# Antibody substitutions against an iron-only hydrogenase system regulator

Target, a bacterial iron-only hydrogenase system regulator: MKHSTIMAILIDQRTDAAPEVQKVLTDNGCLISTRLGMHESSSCAEEGMIILDLVGSQAEVAELQEALTEIEGVKVKSMELDFE

Starting antibody Fv, numbered sequentially along each chain: VH: DVQLQESGPSLVKPSQTLSLTCSVTGDVENFPGFSWIRKFPGNRLEYMGYVFARGNTGYNPSLKSRISITRDTSKNQYYLDLNSVTTEDTATYYCANWSLSYWGQGTLVTVSA VL: DIVLTQSPATLSVTPGNSVSLSCRASQSVGTRVHWYQQKSHESPRLLIKAASELMSGIPSRFSGSGSGTDFTLSINSVETEDFGMYFCQQRASTIRTFGGGTKLEIK

All structures and binding outcomes here were predicted computationally, not measured.

## Contacts along the target helix

Step 1 introduced heavy-chain Asn56Arg/Ser99Arg. Asn56, in CDR-H2, had hydrogen-bonded to target Gln58, and Ser99, in CDR-H3, to target Glu66. Predicted affinity fell sharply, and no reliable complex emerged. Arginine may have been too long for these close polar contacts.

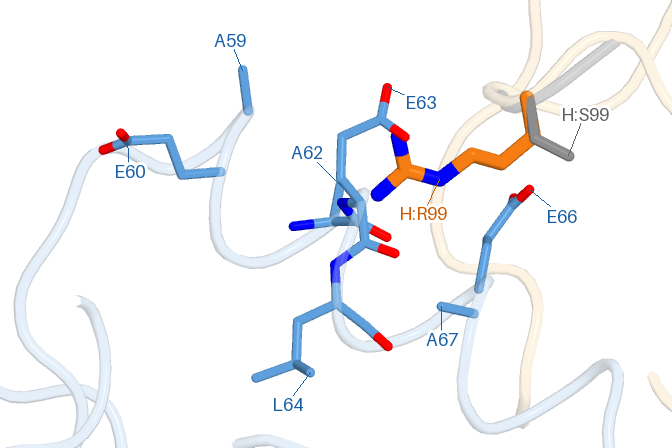
Heavy-chain Ser99Arg overlaid on the earlier pose near target Glu63 and Glu66, with the old side chain gray, the new orange and target residues blue. Dashes in these pictures mark polar contacts in a single prediction; only those that persist from model to model count as bonds in the text.

Step 2 made heavy-chain Pro32Gln/Asn97Leu. Pro32, in CDR-H1, had rested against target Ala62, Gln65 and Glu66, while Asn97 hydrogen-bonded to Glu66. With this pair, modelled binding weakened greatly, leaving the pose uncertain. Glutamine may have crowded the helix, and leucine's side chain cannot hydrogen-bond.

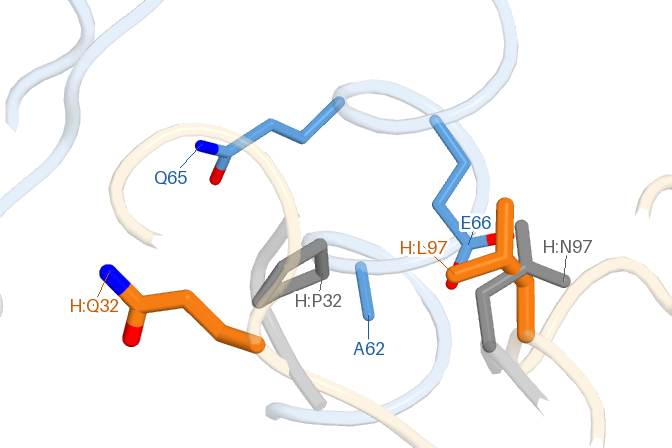
Heavy-chain Pro32Gln/Asn97Leu beside target Ala62, Gln65 and Glu66.

Step 3 combined heavy-chain Asn97Asp/Ser99Asn, both at contacts with target Glu66, with light-chain Arg91Ser, at a salt bridge to target Glu63. Engineered into the running best, they loosened predicted binding severely, with no dependable pose. Adding negative charge and removing positive charge probably suited this acidic surface poorly.

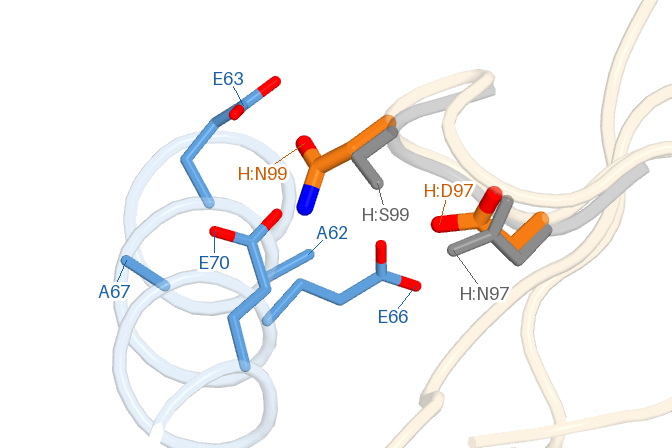
Heavy-chain Ser99Asn/Asn97Asp overlaid on the earlier pose near target Glu63 and Glu66.

Step 4 tested heavy-chain Phe52Tyr/Ser99Asp. Phe52 had covered target Gln58, Ala59 and Ala62, and Ser99 had bonded to target Glu66. For this variant, computed binding deteriorated drastically, and its placement was unresolved. Aspartate could have repelled Glu66, or the tyrosine hydroxyl fitted badly.

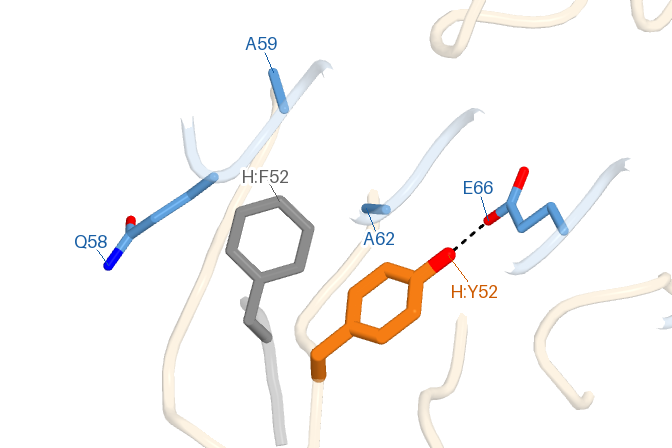
Heavy-chain Phe52Tyr beside target Gln58, Ala59 and Ala62.

Step 5 made heavy-chain Phe31Arg/Trp98His. Phe31 had contacted target Glu66 and Thr69, while Trp98 spanned target Ala59, Ala62, Glu63 and Glu66, hydrogen-bonding to both glutamates. Expected affinity dropped steeply, without a credible complex. Losing hydrophobic surface at either position was a plausible cause.

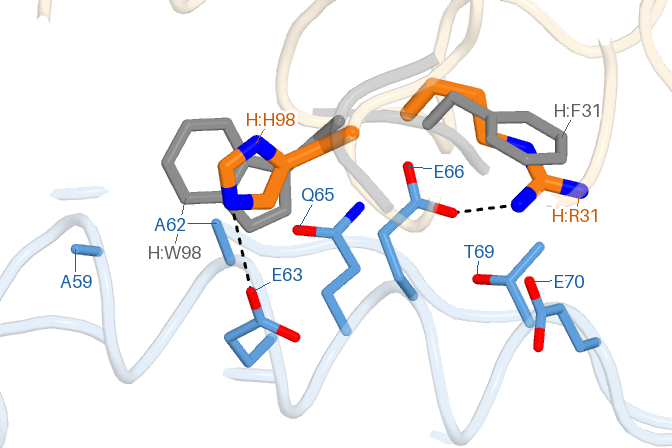
Heavy-chain Trp98His/Phe31Arg near target Ala62, Glu66 and Thr69.

Step 6 introduced heavy-chain Pro32Ile/Asn97Tyr/Ser99Asp, replacing residues that all touched target Glu66. With these substitutions, predicted binding became far weaker, and no pose was trustworthy. Extra bulk and a like charge around the glutamate could each have contributed.

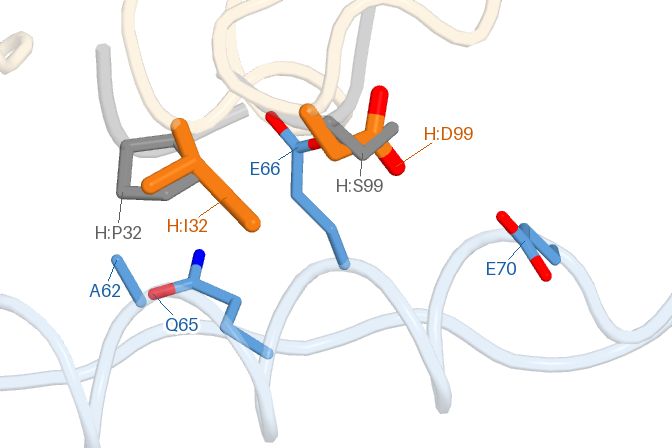
Heavy-chain Pro32Ile/Ser99Asp overlaid on the earlier pose near target Ala62, Gln65 and Glu66.

## The edges of the interface

Step 7 paired heavy-chain Phe31Tyr/Ser101Pro. Phe31 had lain against target Glu66 and Thr69, and Ser101 had only grazed target Glu70. The pair left modelled binding about the same and was not retained. Tyr31 kept the packing and, like heavy-chain Tyr102, gained a hydrogen bond to Glu70, while Pro101 made no lasting contact. Contacts lost by heavy-chain Asn30 may have offset the gains.

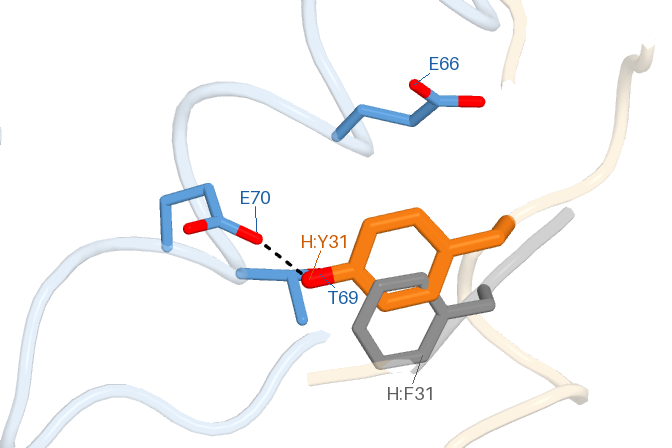
Heavy-chain Phe31Tyr beside target Glu66, Thr69 and Glu70.

Step 8 made heavy-chain Asn30Lys/Arg54Asn/Leu100Ile. Asn30 had hydrogen-bonded to target Gln65, Thr69 and Val76 and touched Lys75. Arg54 had formed a salt bridge with target Glu80, and Leu100 had no stable target contact. For this variant, predicted binding improved, and it became the running best. Lys30 retained only packing against Thr69, Asn54 hydrogen-bonded to target Gln58, and Ile100 stayed clear of the target. The contacts thinned overall, so they did not explain the gain.

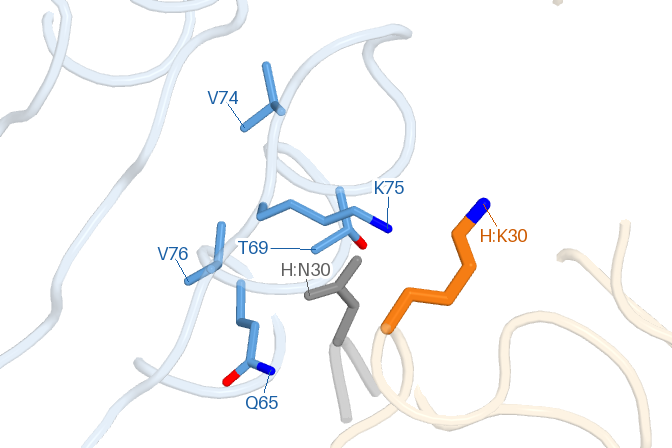
Heavy-chain Asn30Lys near target Gln65, Thr69, Lys75 and Val76.

## The Gln58–Ala62 patch and its neighbors

Step 9 introduced heavy-chain Lys30Arg/Phe52Leu/Trp98Tyr. Lys30 had touched target Thr69, both aromatics had covered target Ala59 and Ala62, and Trp98 had hydrogen bonds that included one to target Glu63. Computed affinity decreased. Arg30 added a hydrogen bond to the Thr69 backbone, but Leu52 lost Ala59, and Tyr98 touched Glu63 without bonding to it. Reduced coverage of the alanines may have mattered, as may a lost salt bridge between heavy-chain Asp27 and target Lys75.

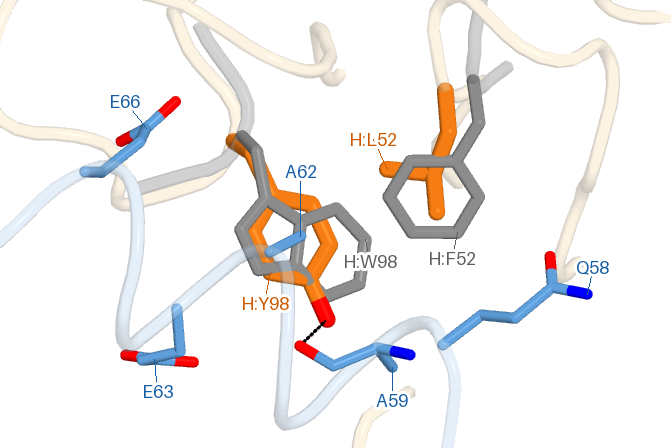
Heavy-chain Trp98Tyr/Phe52Leu near target Ala59, Ala62 and Glu63.

Step 10 made heavy-chain Phe52Leu/Asn54Asp. Both original residues had contacted target Gln58, with Phe52 also covering the two alanines. With this pair, predicted binding weakened greatly. Leu52 reached only Gln58, Asp54 sat near target Glu80, and both it and heavy-chain Asn56 lacked the former bonds to Gln58. Charge repulsion probably compounded the poorer packing.

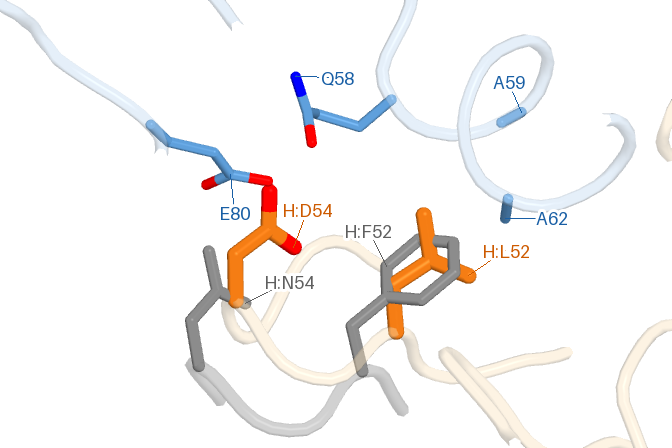
Heavy-chain Phe52Leu/Asn54Asp near target Gln58, Ala62 and Glu80.

Step 11 tested heavy-chain Asn56Leu/Ser99Asn, at residues hydrogen-bonded to target Gln58 and Glu66, respectively. Placed in the running best, they loosened modelled binding severely, leaving no reliable pose. Leucine removed a polar group, and even asparagine may have been too large at position 99.

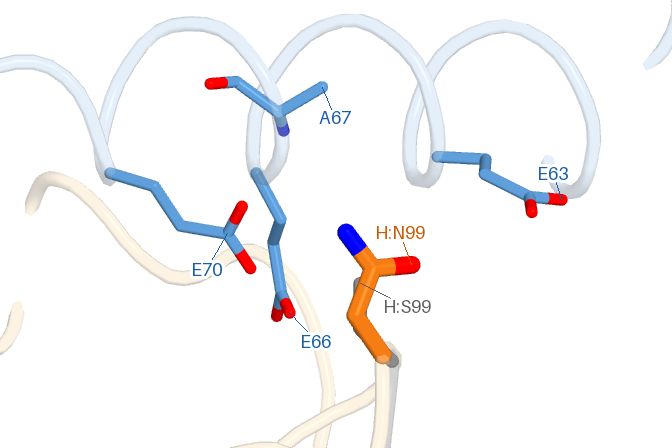
Heavy-chain Ser99Asn near target Glu63, Glu66 and Glu70.

Step 12 introduced heavy-chain Phe31Met/Phe52Tyr/Asn54Pro. Phe31 had touched target Glu66, Phe52 the alanine patch, and Asn54 target Gln58. For this variant, expected binding deteriorated sharply, and the complex was unresolved. Proline could not supply the amide hydrogen bond and may have distorted CDR-H2, though its effect was not isolated.

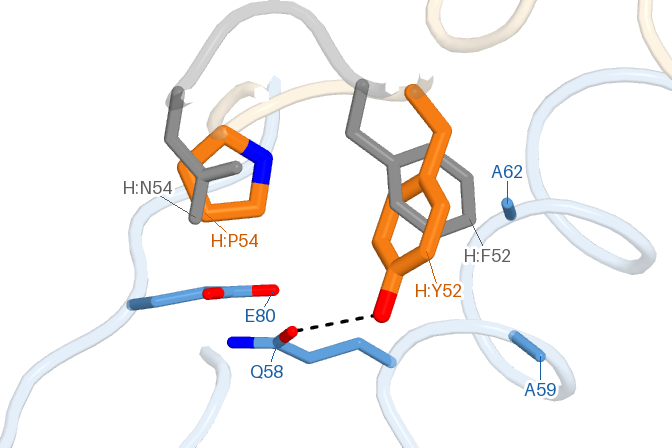
Heavy-chain Phe52Tyr/Asn54Pro near target Gln58, Ala62 and Glu80.

Step 13 made heavy-chain Phe31Tyr/Phe52Trp/Asn97Ile, changing the ring over target Ala59 and Ala62 and two contacts with target Glu66. Predicted affinity fell steeply, without a convincing pose. Since Tyr31 had been tolerated in step 7, the bulkier Trp52 or the loss of Asn97's hydrogen bond seemed likelier causes.

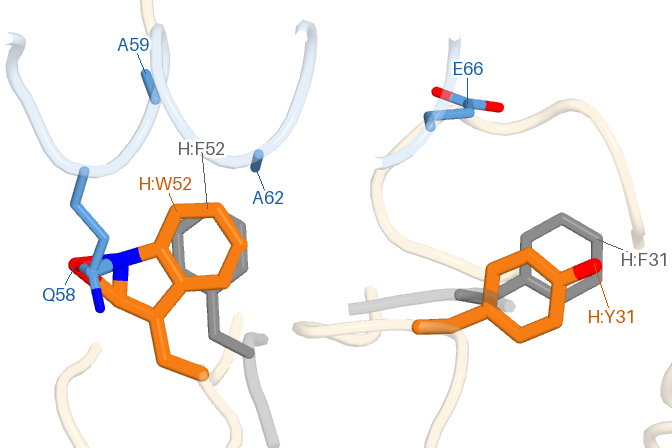
Heavy-chain Phe52Trp/Phe31Tyr near target Ala59, Ala62 and Glu66.

Step 14 combined heavy-chain Pro32Thr/Phe52Tyr/Asn54Tyr. Pro32 and Phe52 had both met target Ala62, and Asn54 had bonded to target Gln58. With these substitutions, computed binding was far weaker and the pose indeterminate. Branched threonine and the larger tyrosines may have crowded the helix.

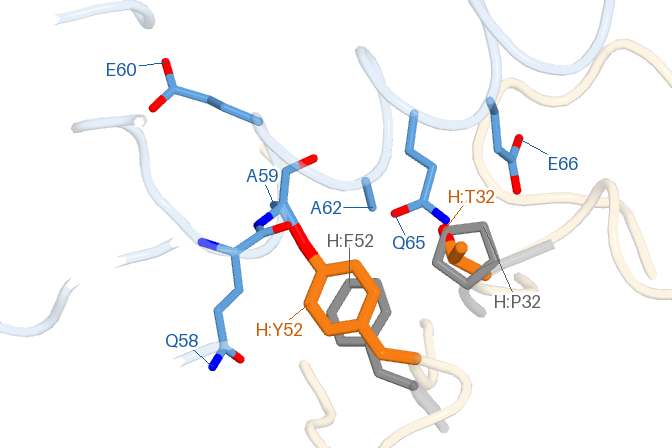
Heavy-chain Phe52Tyr/Pro32Thr near target Gln58, Ala62 and Gln65.

Step 15 introduced heavy-chain Phe31Asp/Phe52Tyr, replacing rings that had rested on target Glu66 and the alanine patch, respectively. They greatly loosened predicted binding, and no dependable complex formed. Asp31 probably repelled Glu66. Tyr52 had again accompanied a large loss, but was never tested alone.

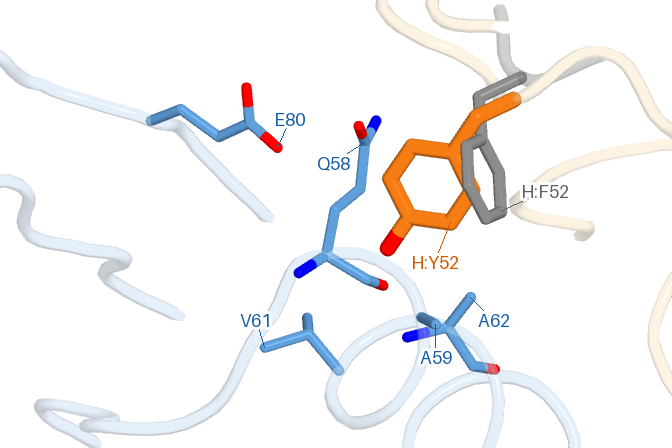
Heavy-chain Phe52Tyr overlaid on the earlier pose near target Gln58, Ala59 and Ala62.

## Packing from Ala59 to Glu70

Step 16 made heavy-chain Pro32Ala/Trp98Phe. Pro32 had contacted target Ala62, Gln65 and Glu66, while Trp98 covered the alanines and hydrogen-bonded to target Ala59, Glu63 and Glu66. For this variant, modelled binding improved, making it the running best. Ala32 kept the packing, and its backbone and that of heavy-chain Gly33 bonded to Glu66. Phe98 lay against Ala59, Ala62 and Glu63 without hydrogen bonds, while heavy-chain Ser99 gained one to Glu63. Unlike proline, alanine has a backbone NH to donate, and the smaller residues may have allowed a closer fit. Neither could be credited alone.

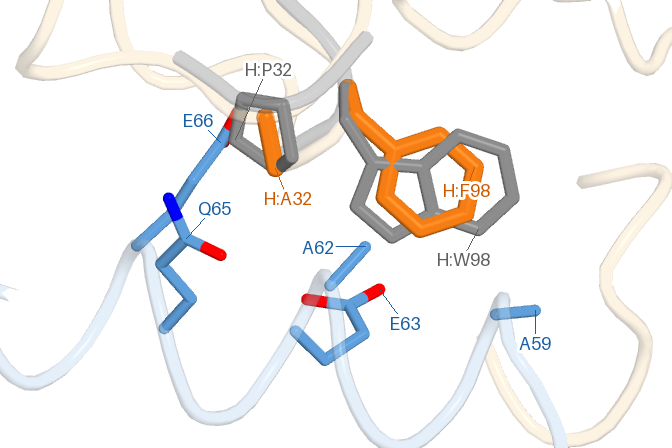
Heavy-chain Trp98Phe/Pro32Ala near target Ala62, Glu63 and Glu66.

Step 17 tested heavy-chain Phe52Ser/Tyr102Gly. Phe52 had covered target Gln58, Ala59 and Ala62, and Tyr102 had packed against and hydrogen-bonded to target Glu70. Predicted affinity decreased sharply. Neither new residue held a target contact, and the Gly33–Glu66 and Ser99–Glu63 bonds disappeared. Removing rings at both ends of the helix probably outweighed a salt bridge gained between light-chain Lys49 and Glu70.

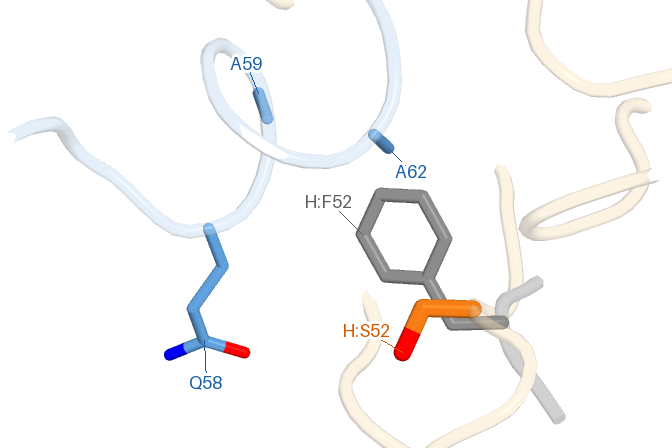
Heavy-chain Phe52Ser beside target Gln58, Ala59 and Ala62.

## The resulting interface

The best design overall came from step 16 and carried heavy-chain Asn30Lys/Pro32Ala/Arg54Asn/Trp98Phe/Leu100Ile. Its predicted binding was far better than the starting design's, with moderate confidence in the interface.

Final sequence: VH: DVQLQESGPSLVKPSQTLSLTCSVTGDVEKFAGFSWIRKFPGNRLEYMGYVFANGNTGYNPSLKSRISITRDTSKNQYYLDLNSVTTEDTATYYCANFSISYWGQGTLVTVSA VL: DIVLTQSPATLSVTPGNSVSLSCRASQSVGTRVHWYQQKSHESPRLLIKAASELMSGIPSRFSGSGSGTDFTLSINSVETEDFGMYFCQQRASTIRTFGGGTKLEIK

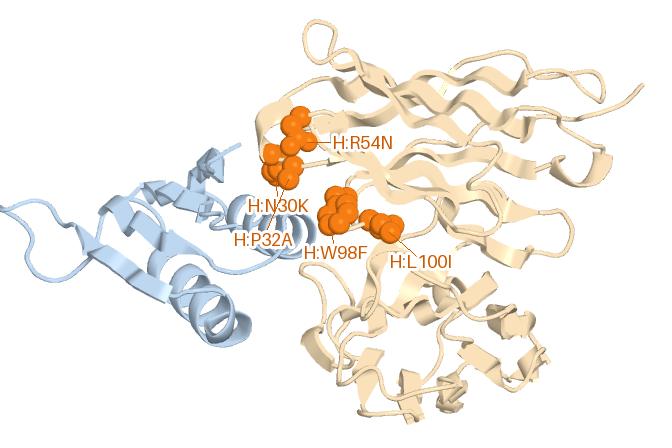
The final complex, with the target pale blue, the antibody pale orange and side chains differing from the start as orange spheres.

The predictions favored a close fit to the target's acidic helix, although substitutions were always grouped, so individual preferences remained inferences. Target Ala59 and Ala62 were best covered by phenylalanines at heavy-chain 52 and 98. Target Glu66 was best surrounded by compact hydrogen-bond donors, namely heavy-chain Asn97, Ser99 and the backbone of Ala32 and Gly33, with an aromatic ring at 31 alongside. Neutral amides at heavy-chain 54 and 56 suited target Gln58, and heavy-chain Tyr102 suited target Glu70.

Salt bridges completed the interface: light-chain Arg91 and Arg96 with target Glu63, light-chain Glu53 with target Lys23, and heavy-chain Asp27 and Glu29 with target Lys75 and Lys77. The predictions argued against aspartate near target Glu66 or Glu80, larger or branched side chains at heavy-chain 32, and replacing heavy-chain Phe52, Asn56, Asn97 or Ser99.